# Editing a minibinder against RsbS

A valine stood out from a helix of the target, with acidic residues on either side and a strand running nearby. That target was RsbS, a negative regulator of sigma-B from Labilithrix luteola, and the binder was a 93-residue miniprotein. All structures and binding changes here were computed, and none was measured.

Target sequence: MDKNAVRKIGQMLLVVVPPDLTDSDIIELRREAVKSARKYASTWVLLDFSEVQICDSYFGRFIHSMSQMAQLVGAEAIVCGLSDAVVETLVDMGLWLEGVRVTLDVDSALALTTKAKK

Starting binder: PSLEERILKFALSEVRKLIGLEIKSYEVTVRGDKLKLKVKFKSGVSTEVAISINRPGVNMFIYPKSPDQVGLIARFDLNDPAFERLLEEAERQ

Computed backbone of the complex, before any changes:
């Protein structure tokens, strides 16, 4: 797993999702995200899908797992960077997701979280 | 009312809650187990909703069409009494 996949930006923890998500990637990303979110007292966990071109059931399960992890540390998960093809796949797969907010990109998520702090 | 009609009313209700703007008009396309909504708000902005019915699931994606918009990805269960109540609530509006 890339050391730069999990980065702090203010109160947000940015998680860059690799294009070929594996079981080991999920475990490592989740472990690092929990560690970092606690260390920095993050209130938001942003899952950046901008590098993901092809989606399968692992991505839906990953979103669910990360959303649950965020809640456990007092944060909210947000998803961004979804292509139309990935959206179509996620919608068609019937993934088990609680409602997760979505933004266009990282900058949009940062704007949203800045407003929410007020 | 058909299931599609019930889900349409629900989707519009969820769009209103999420976006918080008054709807001017909408267009619906139904193709098999999929619904697509194009929603225009009185403010001039718009959004789209993609819905797939994969029983018992109803999967919904509200697109964030601009940097100022938030979207949503969610799944609802037709067998869940809580979802039935949400459908009924939307129908009364």
């Amino acid at each position: 797993m890339d050391k730069n996949a999990v980065r702090k930006i203010g109160q947000m923890l940015l998680v860059v999702v690799p294009p070929d998500l594996t079981d080991s990637d999920i475990i490592e990303l989740r472990r690092e995200a929990v560690k970092s979110a606690r260390k920095y007292a993050s209130t938001w966990v942003l899952l950046d899908f901008s590098e993901v071109q092809i989606c399968d059931s692992y991505f839906g399960r990953f979103i669910h797992s990360m959303s649950q992890m965020a809640q456990l540390v007092g944060a909210e998960a947000i998803v961004c960077g979804l292509s139309d093809a990935v959206v179509e796949t996620l919608v068609d797969m019937g993934l088990w997701l609680e409602g997760v907010r979505v933004t266009l990109d990282v900058d949009s998520a940062l704007a949203l979280t800045t407003k929410a702090k007020k | 009312p058909s299931l599609e009609e019930r889900i349409l009313k629900f989707a519009l209700s969820e769009v209103r809650k999420l976006i918080g703007l008054e709807i001017k008009s909408y267009e619906v396309t139904v193709r098999g187990d999929k619904l697509k909504l194009k929603v225009k708000f009185k403010s001039g902005v718009s959004t789209e909703v993609a819905i797939s019915i994969n029983r018992p699931g109803v999967n919904m994606f509200i697109y964030p069409k601009s940097p100022d918009q938030v979207g949503l990805i969610a799944r609802f269960d037709l067998n869940d009494p809580a979802f039935e109540r949400l459908l009924e609530e939307a129908e009364r509006q």

The starting design laid its sheet over that valine, Val91, and paired its fifth strand with the target's strand at Val100 and Val102. Below, residues numbered up to 75 belong to the binder, and higher numbers to the target. Each variant was built on, and compared with, the best design so far, called the current lead.

## 1. Val70 to Thr

As I read the prediction, Val70 to Thr was a loss for binding. Both side chains at this loop position lay against the target's Arg101, but nearby Ile73 lost its packing on Leu90 and Val100. Replacing a methyl with a hydroxyl may have loosened this hydrophobic edge. Val70 stayed.

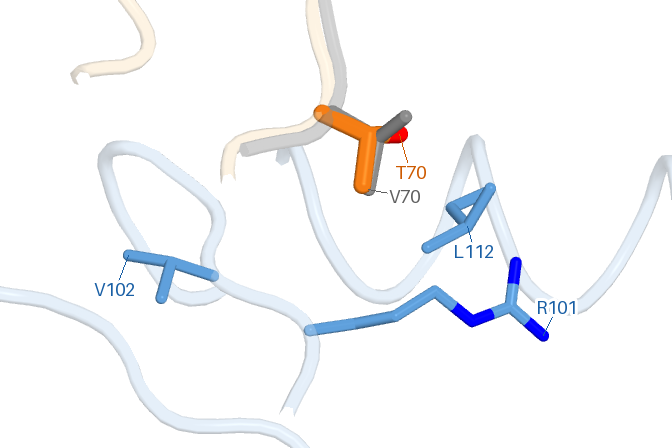
Val70 to Thr, with the old side chain in gray, the new one in orange, and target residues Arg101, Val102 and Leu112 in blue. Dashes in these pictures mark polar contacts in a single prediction; only those that persist from model to model count as bonds in the text.

## 2. Phe61 to Ile and Leu72 to Trp

For Phe61 to Ile with Leu72 to Trp, the predicted outcome was a gain of affinity. On the fourth strand, Phe61 had touched the target's Leu82, Val87, Val91 and Val102, whereas Ile61 concentrated on the helix, at Val87, Leu90 and Val91. Trp72 met Gly99 and Val100, as leucine had. Ala50 also settled onto Val91, perhaps because the smaller residue at 61 let the sheet approach. This variant became the current lead.

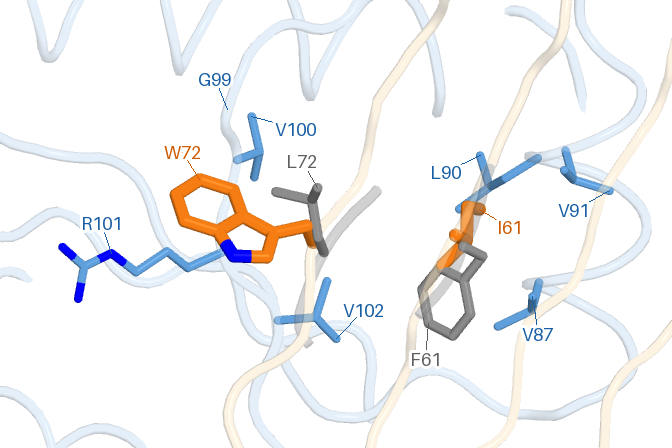
Phe61 to Ile and Leu72 to Trp, with target residues including Val87, Leu90, Val91, Gly99 and Val100.

## 3. Gly71 to Asn

Gly71 to Asn greatly weakened predicted binding. Gly71, on the fifth strand, had formed a backbone hydrogen bond with the target's Val102. With asparagine, the binder could not be placed reliably, suggesting that the strand pairing left little room for a side chain. The edit was dropped.

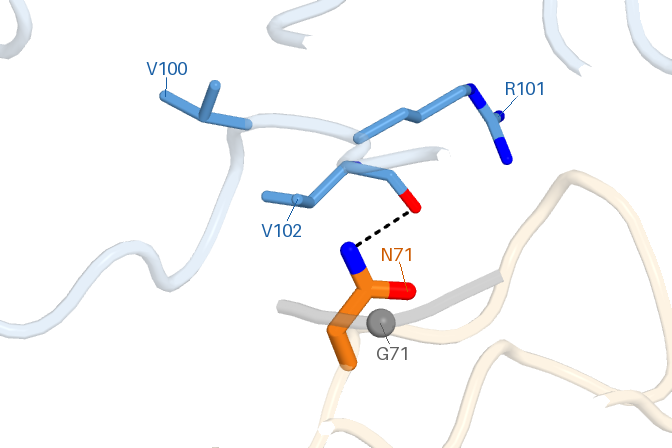
Gly71 to Asn, beside the target's Val100, Arg101 and Val102.

## 4. Ser52 to Ile and Gly71 to Ser

According to the prediction, the variant combining Ser52 to Ile with Gly71 to Ser bound far worse than the current lead. Ser52, on the third strand, had touched the target's Val91 and hydrogen-bonded to Asp92, a bond that an isoleucine side chain cannot make. No dependable complex emerged, and either edit could have been responsible. Neither was kept.

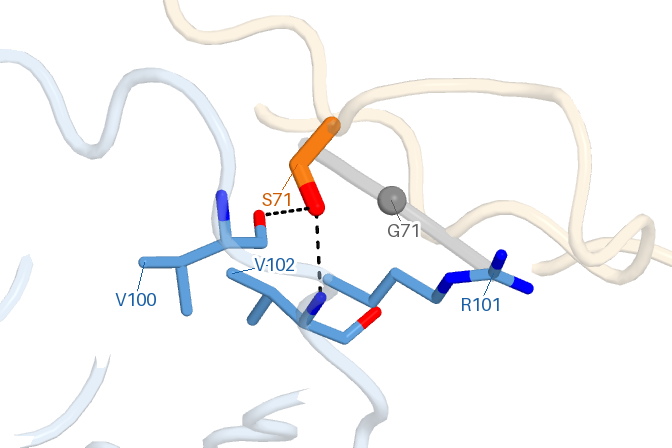
Gly71 to Ser, beside the target's Val100, Arg101 and Val102.

## 5. Trp72 to Leu

After Trp72 to Leu, modelled binding improved. The restored leucine touched the target's Gly99 but not Val100, so the larger ring had apparently been no asset. Elsewhere, Arg31 gained a salt bridge to Glu88, while Lys34 lost some packing against Asp92. This became the current lead, and since it differed from the start only by Phe61 to Ile, it isolated that edit as favorable.

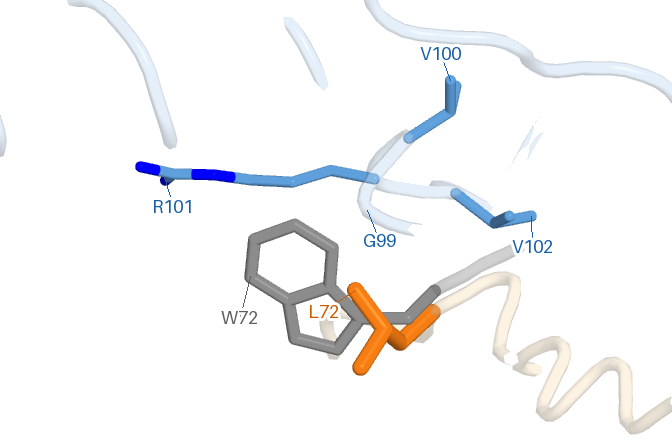
Trp72 to Leu, near the target's strand from Gly99 to Val102.

## 6. Arg75 to Glu

The Arg75 to Glu variant was predicted to roughly preserve affinity. On the fifth strand, arginine had hydrogen-bonded to the backbone of the target's Gly94 and rested on Trp96. Glutamate still rested there, bonding instead to the backbones of Trp96 and Leu97. These new bonds may have offset losses elsewhere, including the bridge from Arg31 to Glu88. Arg75 stayed.

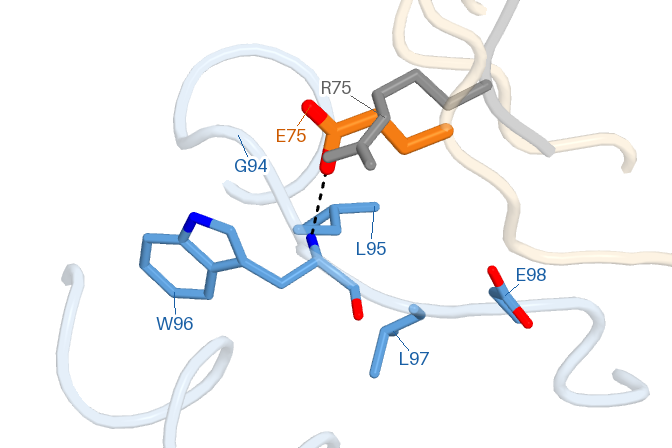
Arg75 to Glu, beside the target's Gly94 through Glu98.

## 7. Lys34 to Glu and Pro67 to Ile

By my reading, Lys34 to Glu with Pro67 to Ile was a large predicted loss. On the second strand, a salt bridge to the target's Asp92 gave way to two negative charges close together, and Arg31 lost its bridge too. Pro67 had rested on Leu104, whereas isoleucine only grazed Leu104 and Ser108. Repulsion was a plausible cause, though the edits were not separated. Both were dropped.

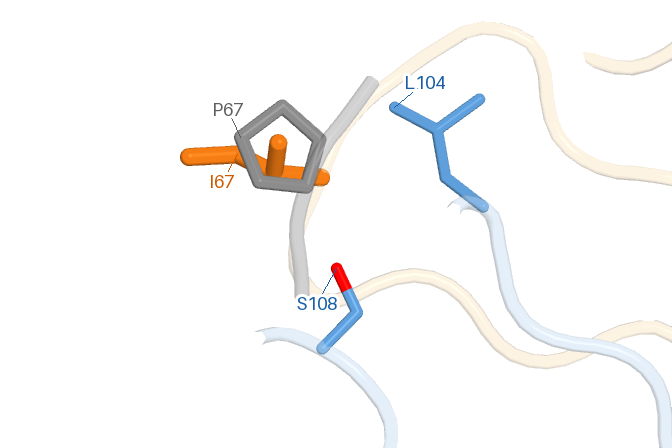
Pro67 to Ile, near the target's Leu104 and Ser108.

## 8. Glu48 to Thr and Pro67 to Tyr

For Glu48 to Thr with Pro67 to Tyr, the predicted outcome was little change in affinity. Threonine removed a negative charge from beside the target's Asp84 but found no lasting contact. In the loop, tyrosine exchanged Leu104 for Asp107 and Ser108. The edits may have been individually neutral or may have cancelled. Neither was carried forward.

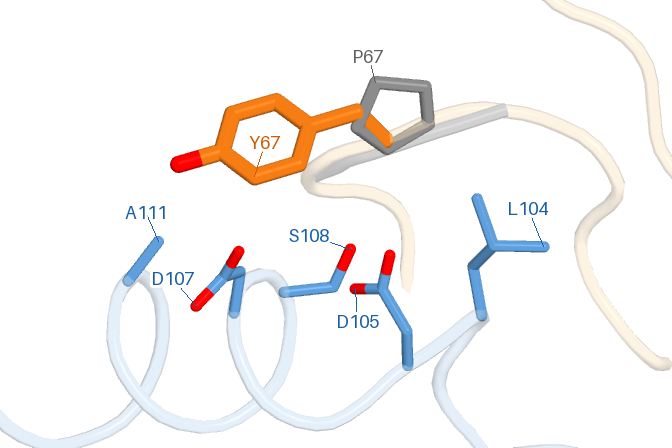
Pro67 to Tyr, with target residues including Leu104, Asp107 and Ser108.

## 9. Gly71 to Gln

Gly71 to Gln sharply weakened predicted binding. In place of glycine's backbone pairing with the target's Val102, there was no credible bound arrangement. A longer, more flexible amide apparently fitted no better than asparagine had, and glycine stayed.

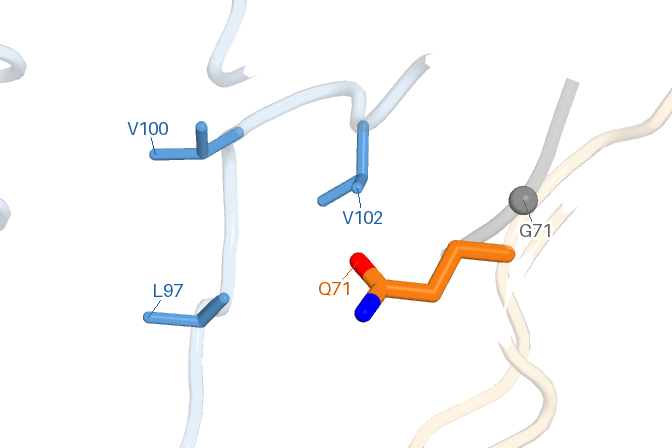
Gly71 to Gln, near the target's Leu97, Val100 and Val102.

## 10. Asp68 to Asn and Ala74 to Ser

According to the prediction, the variant with Asp68 to Asn and Ala74 to Ser bound better than the current lead. Loop residue 68 kept its backbone hydrogen bond to the target's Ser108, strand residue 74 still only brushed Glu98, and Val70 lost contact with Leu112. These contacts did not explain the gain, although removing a negative charge near Asp107 might have helped. Both edits entered the current lead.

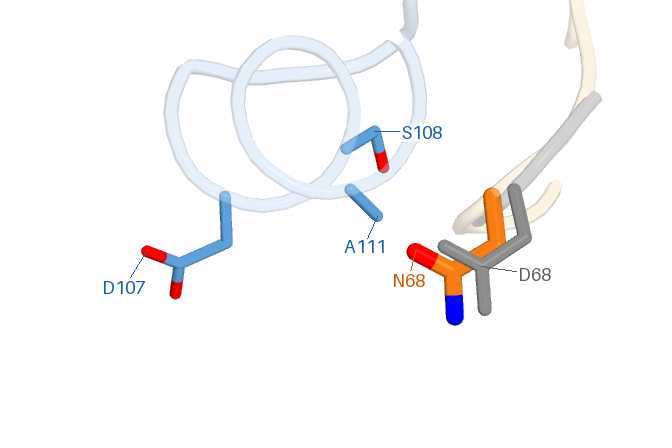
Asp68 to Asn, near the target's Asp107, Ser108 and Ala111.

## 11. Ala50 to Glu

After Ala50 to Glu, modelled binding fell steeply. Alanine had sat on the target's Val91, while glutamate brought its charge close to Glu88 and Asp92. Ser52 lost its hold on Val91 and Asp92, and Asn59 its hydrogen bond to the Val91 backbone. Bulk and repulsion probably disturbed the sheet's fit, outweighing a new bridge from Lys34 to Glu88. Ala50 stayed.

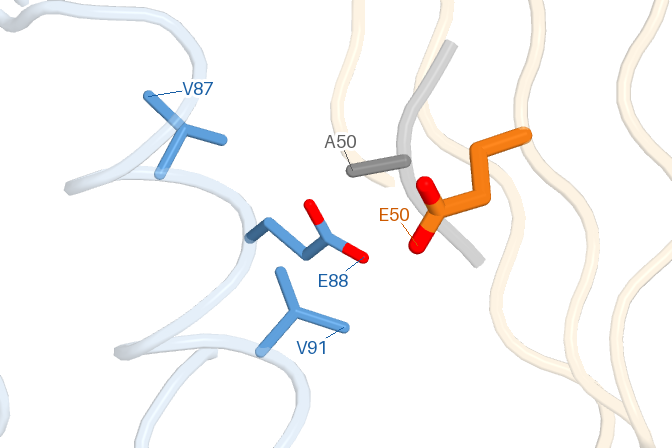
Ala50 to Glu, facing the target's Val87, Glu88 and Val91.

## 12. Tyr63 to Phe and Pro67 to Tyr

The variant with Tyr63 to Phe and Pro67 to Tyr was predicted to have lower affinity. Phenylalanine still touched the target's Val87 but lacked the hydroxyl that had bonded to Asp84, which Lys36 now bridged. Tyr67 again moved from Leu104 to Asp107 and Ser108. Its presence in the neutral eighth variant cast suspicion on the missing hydroxyl, without proving the case. Both edits were discarded.

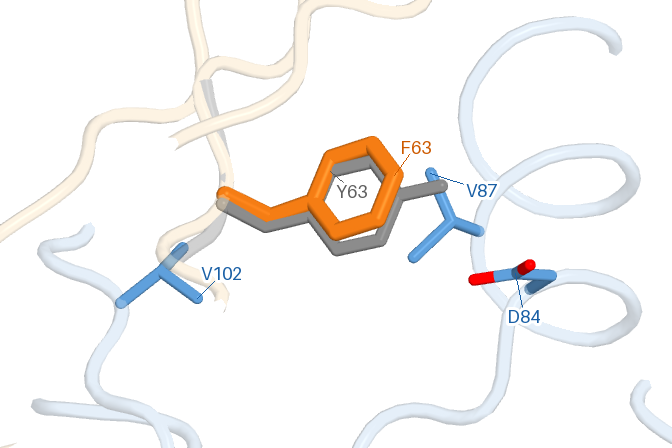
Tyr63 to Phe, near the target's Asp84, Val87 and Val102.

## 13. Asn54 to Lys

As I read it, Asn54 to Lys made little difference to predicted binding. On the third strand, asparagine had scarcely reached the target's Asp92. Lysine lay against it without forming a salt bridge, while Lys34 gained one to Glu88. Extra positive charge was apparently not enough here, and Asn54 stayed.

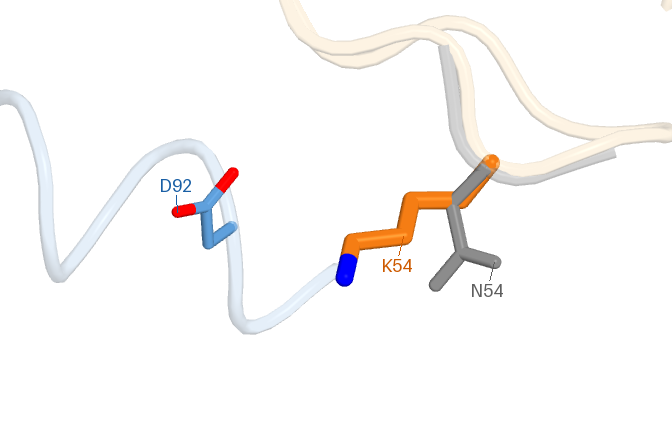
Asn54 to Lys, beside the target's Asp92.

## 14. Gly71 to Ser

For Gly71 to Ser alone, the predicted outcome was a large loss of affinity. Even this small side chain at the pairing with the target's Val102 left the binder's position uncertain. It could therefore have accounted for the fourth variant's result, leaving Ser52 to Ile unjudged. Glycine was retained.

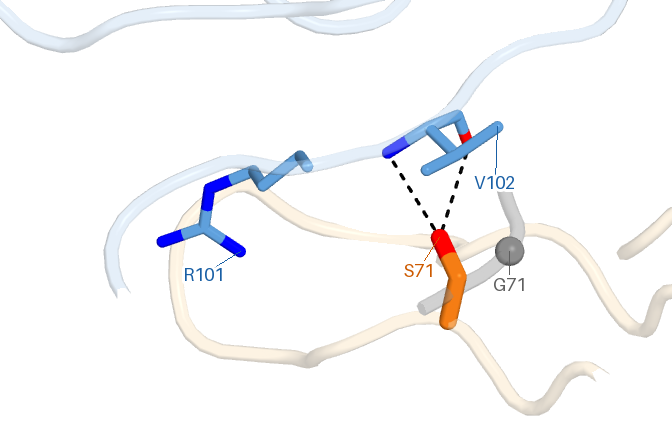
Gly71 to Ser, beside the target's Arg101 and Val102.

## 15. Arg31 to His and Pro64 to Trp

Arg31 to His with Pro64 to Trp severely weakened predicted binding. Arg31, on the first strand, had bridged to the target's Glu88, and Pro64 had nestled against Val102 and Thr103. Histidine is shorter and mostly uncharged, and tryptophan is much bulkier than proline, but without a trustworthy complex the effects could not be separated. Neither edit was kept.

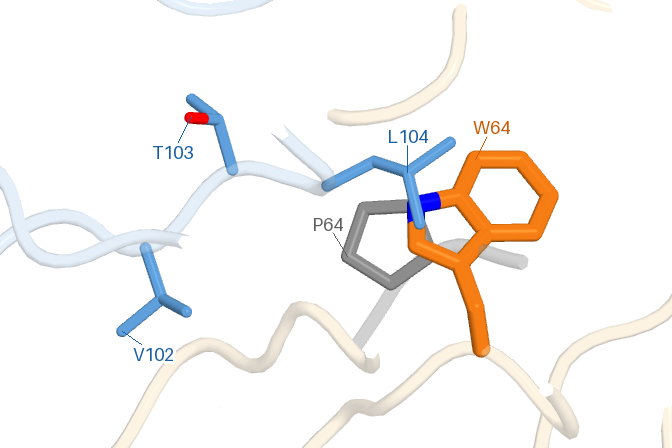
Pro64 to Trp, near the target's Val102, Thr103 and Leu104.

## 16. Ile51 to Gly and Gly71 to Ser

According to the prediction, the variant with Ile51 to Gly and Gly71 to Ser bound far worse than the current lead. Residue 51 only skimmed the target's Val91 in either form, though glycine can destabilize a strand. Ser71 kept the backbone bond to Val102 this time, while Ser52 lost its bond to Asp92. Preserving the pairing evidently did not suffice, and both edits were dropped.

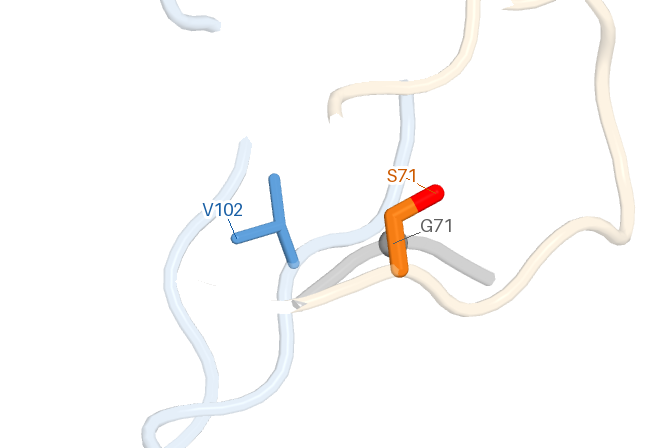
Gly71 to Ser, beside the target's Val102.

## 17. Asn68 to Ser

After Asn68 to Ser, modelled binding was essentially unchanged. The hydrogen bond to the target's Ser108 persisted, probably because it came from the backbone and so suited either small polar residue. Asn68 stayed.

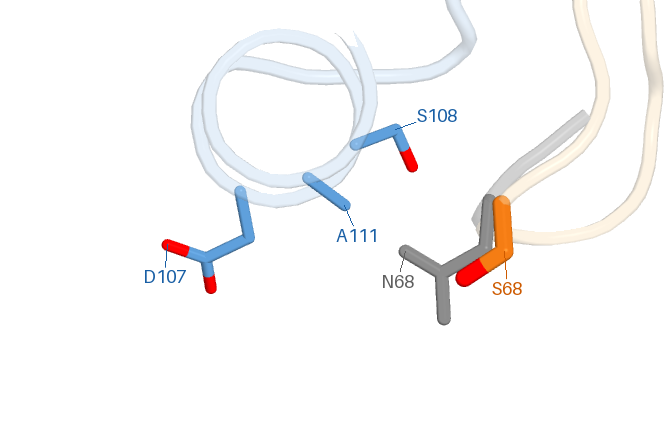
Asn68 to Ser, near the target's Asp107, Ser108 and Ala111.

## What this target wants from a binder

The best design was the tenth variant, carrying Phe61 to Ile, Asp68 to Asn and Ala74 to Ser. It was predicted to bind far better than the start, with a confidently modelled interface.

Final binder: PSLEERILKFALSEVRKLIGLEIKSYEVTVRGDKLKLKVKFKSGVSTEVAISINRPGVNMIIYPKSPNQVGLISRFDLNDPAFERLLEEAERQ

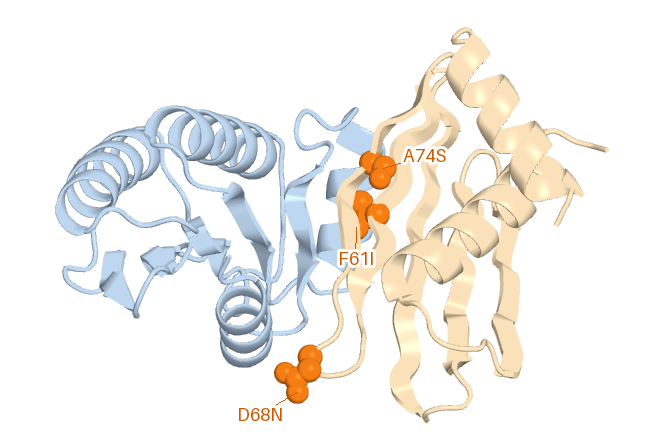
The final complex, with the target in pale blue, the binder in pale orange, and side chains that differ from the start as orange spheres.

The predictions favored a close fit along the target's strand. Binder position 71 needed glycine opposite Val102, with Val70 resting on Arg101, leucine preferred to tryptophan at 72, and Ile73 supplying hydrophobic packing and backbone bonds.

Over the target's helix, they favored compact side chains: isoleucine at 61 against Val87, Leu90 and Val91, and alanine at 50 on Val91. Polar partners surrounded this patch, with Arg31 meeting Glu88, Lys34 and Ser52 meeting Asp92, Tyr63 and Lys65 meeting Asp84, and Asn59 bonding to the Val91 backbone, though none was tested alone. Positions 54, 68 and 75 tolerated the polar alternatives tried.

Above all, the predictions argued against a side chain at 71 and against new acidic residues facing the target's Glu88 and Asp92.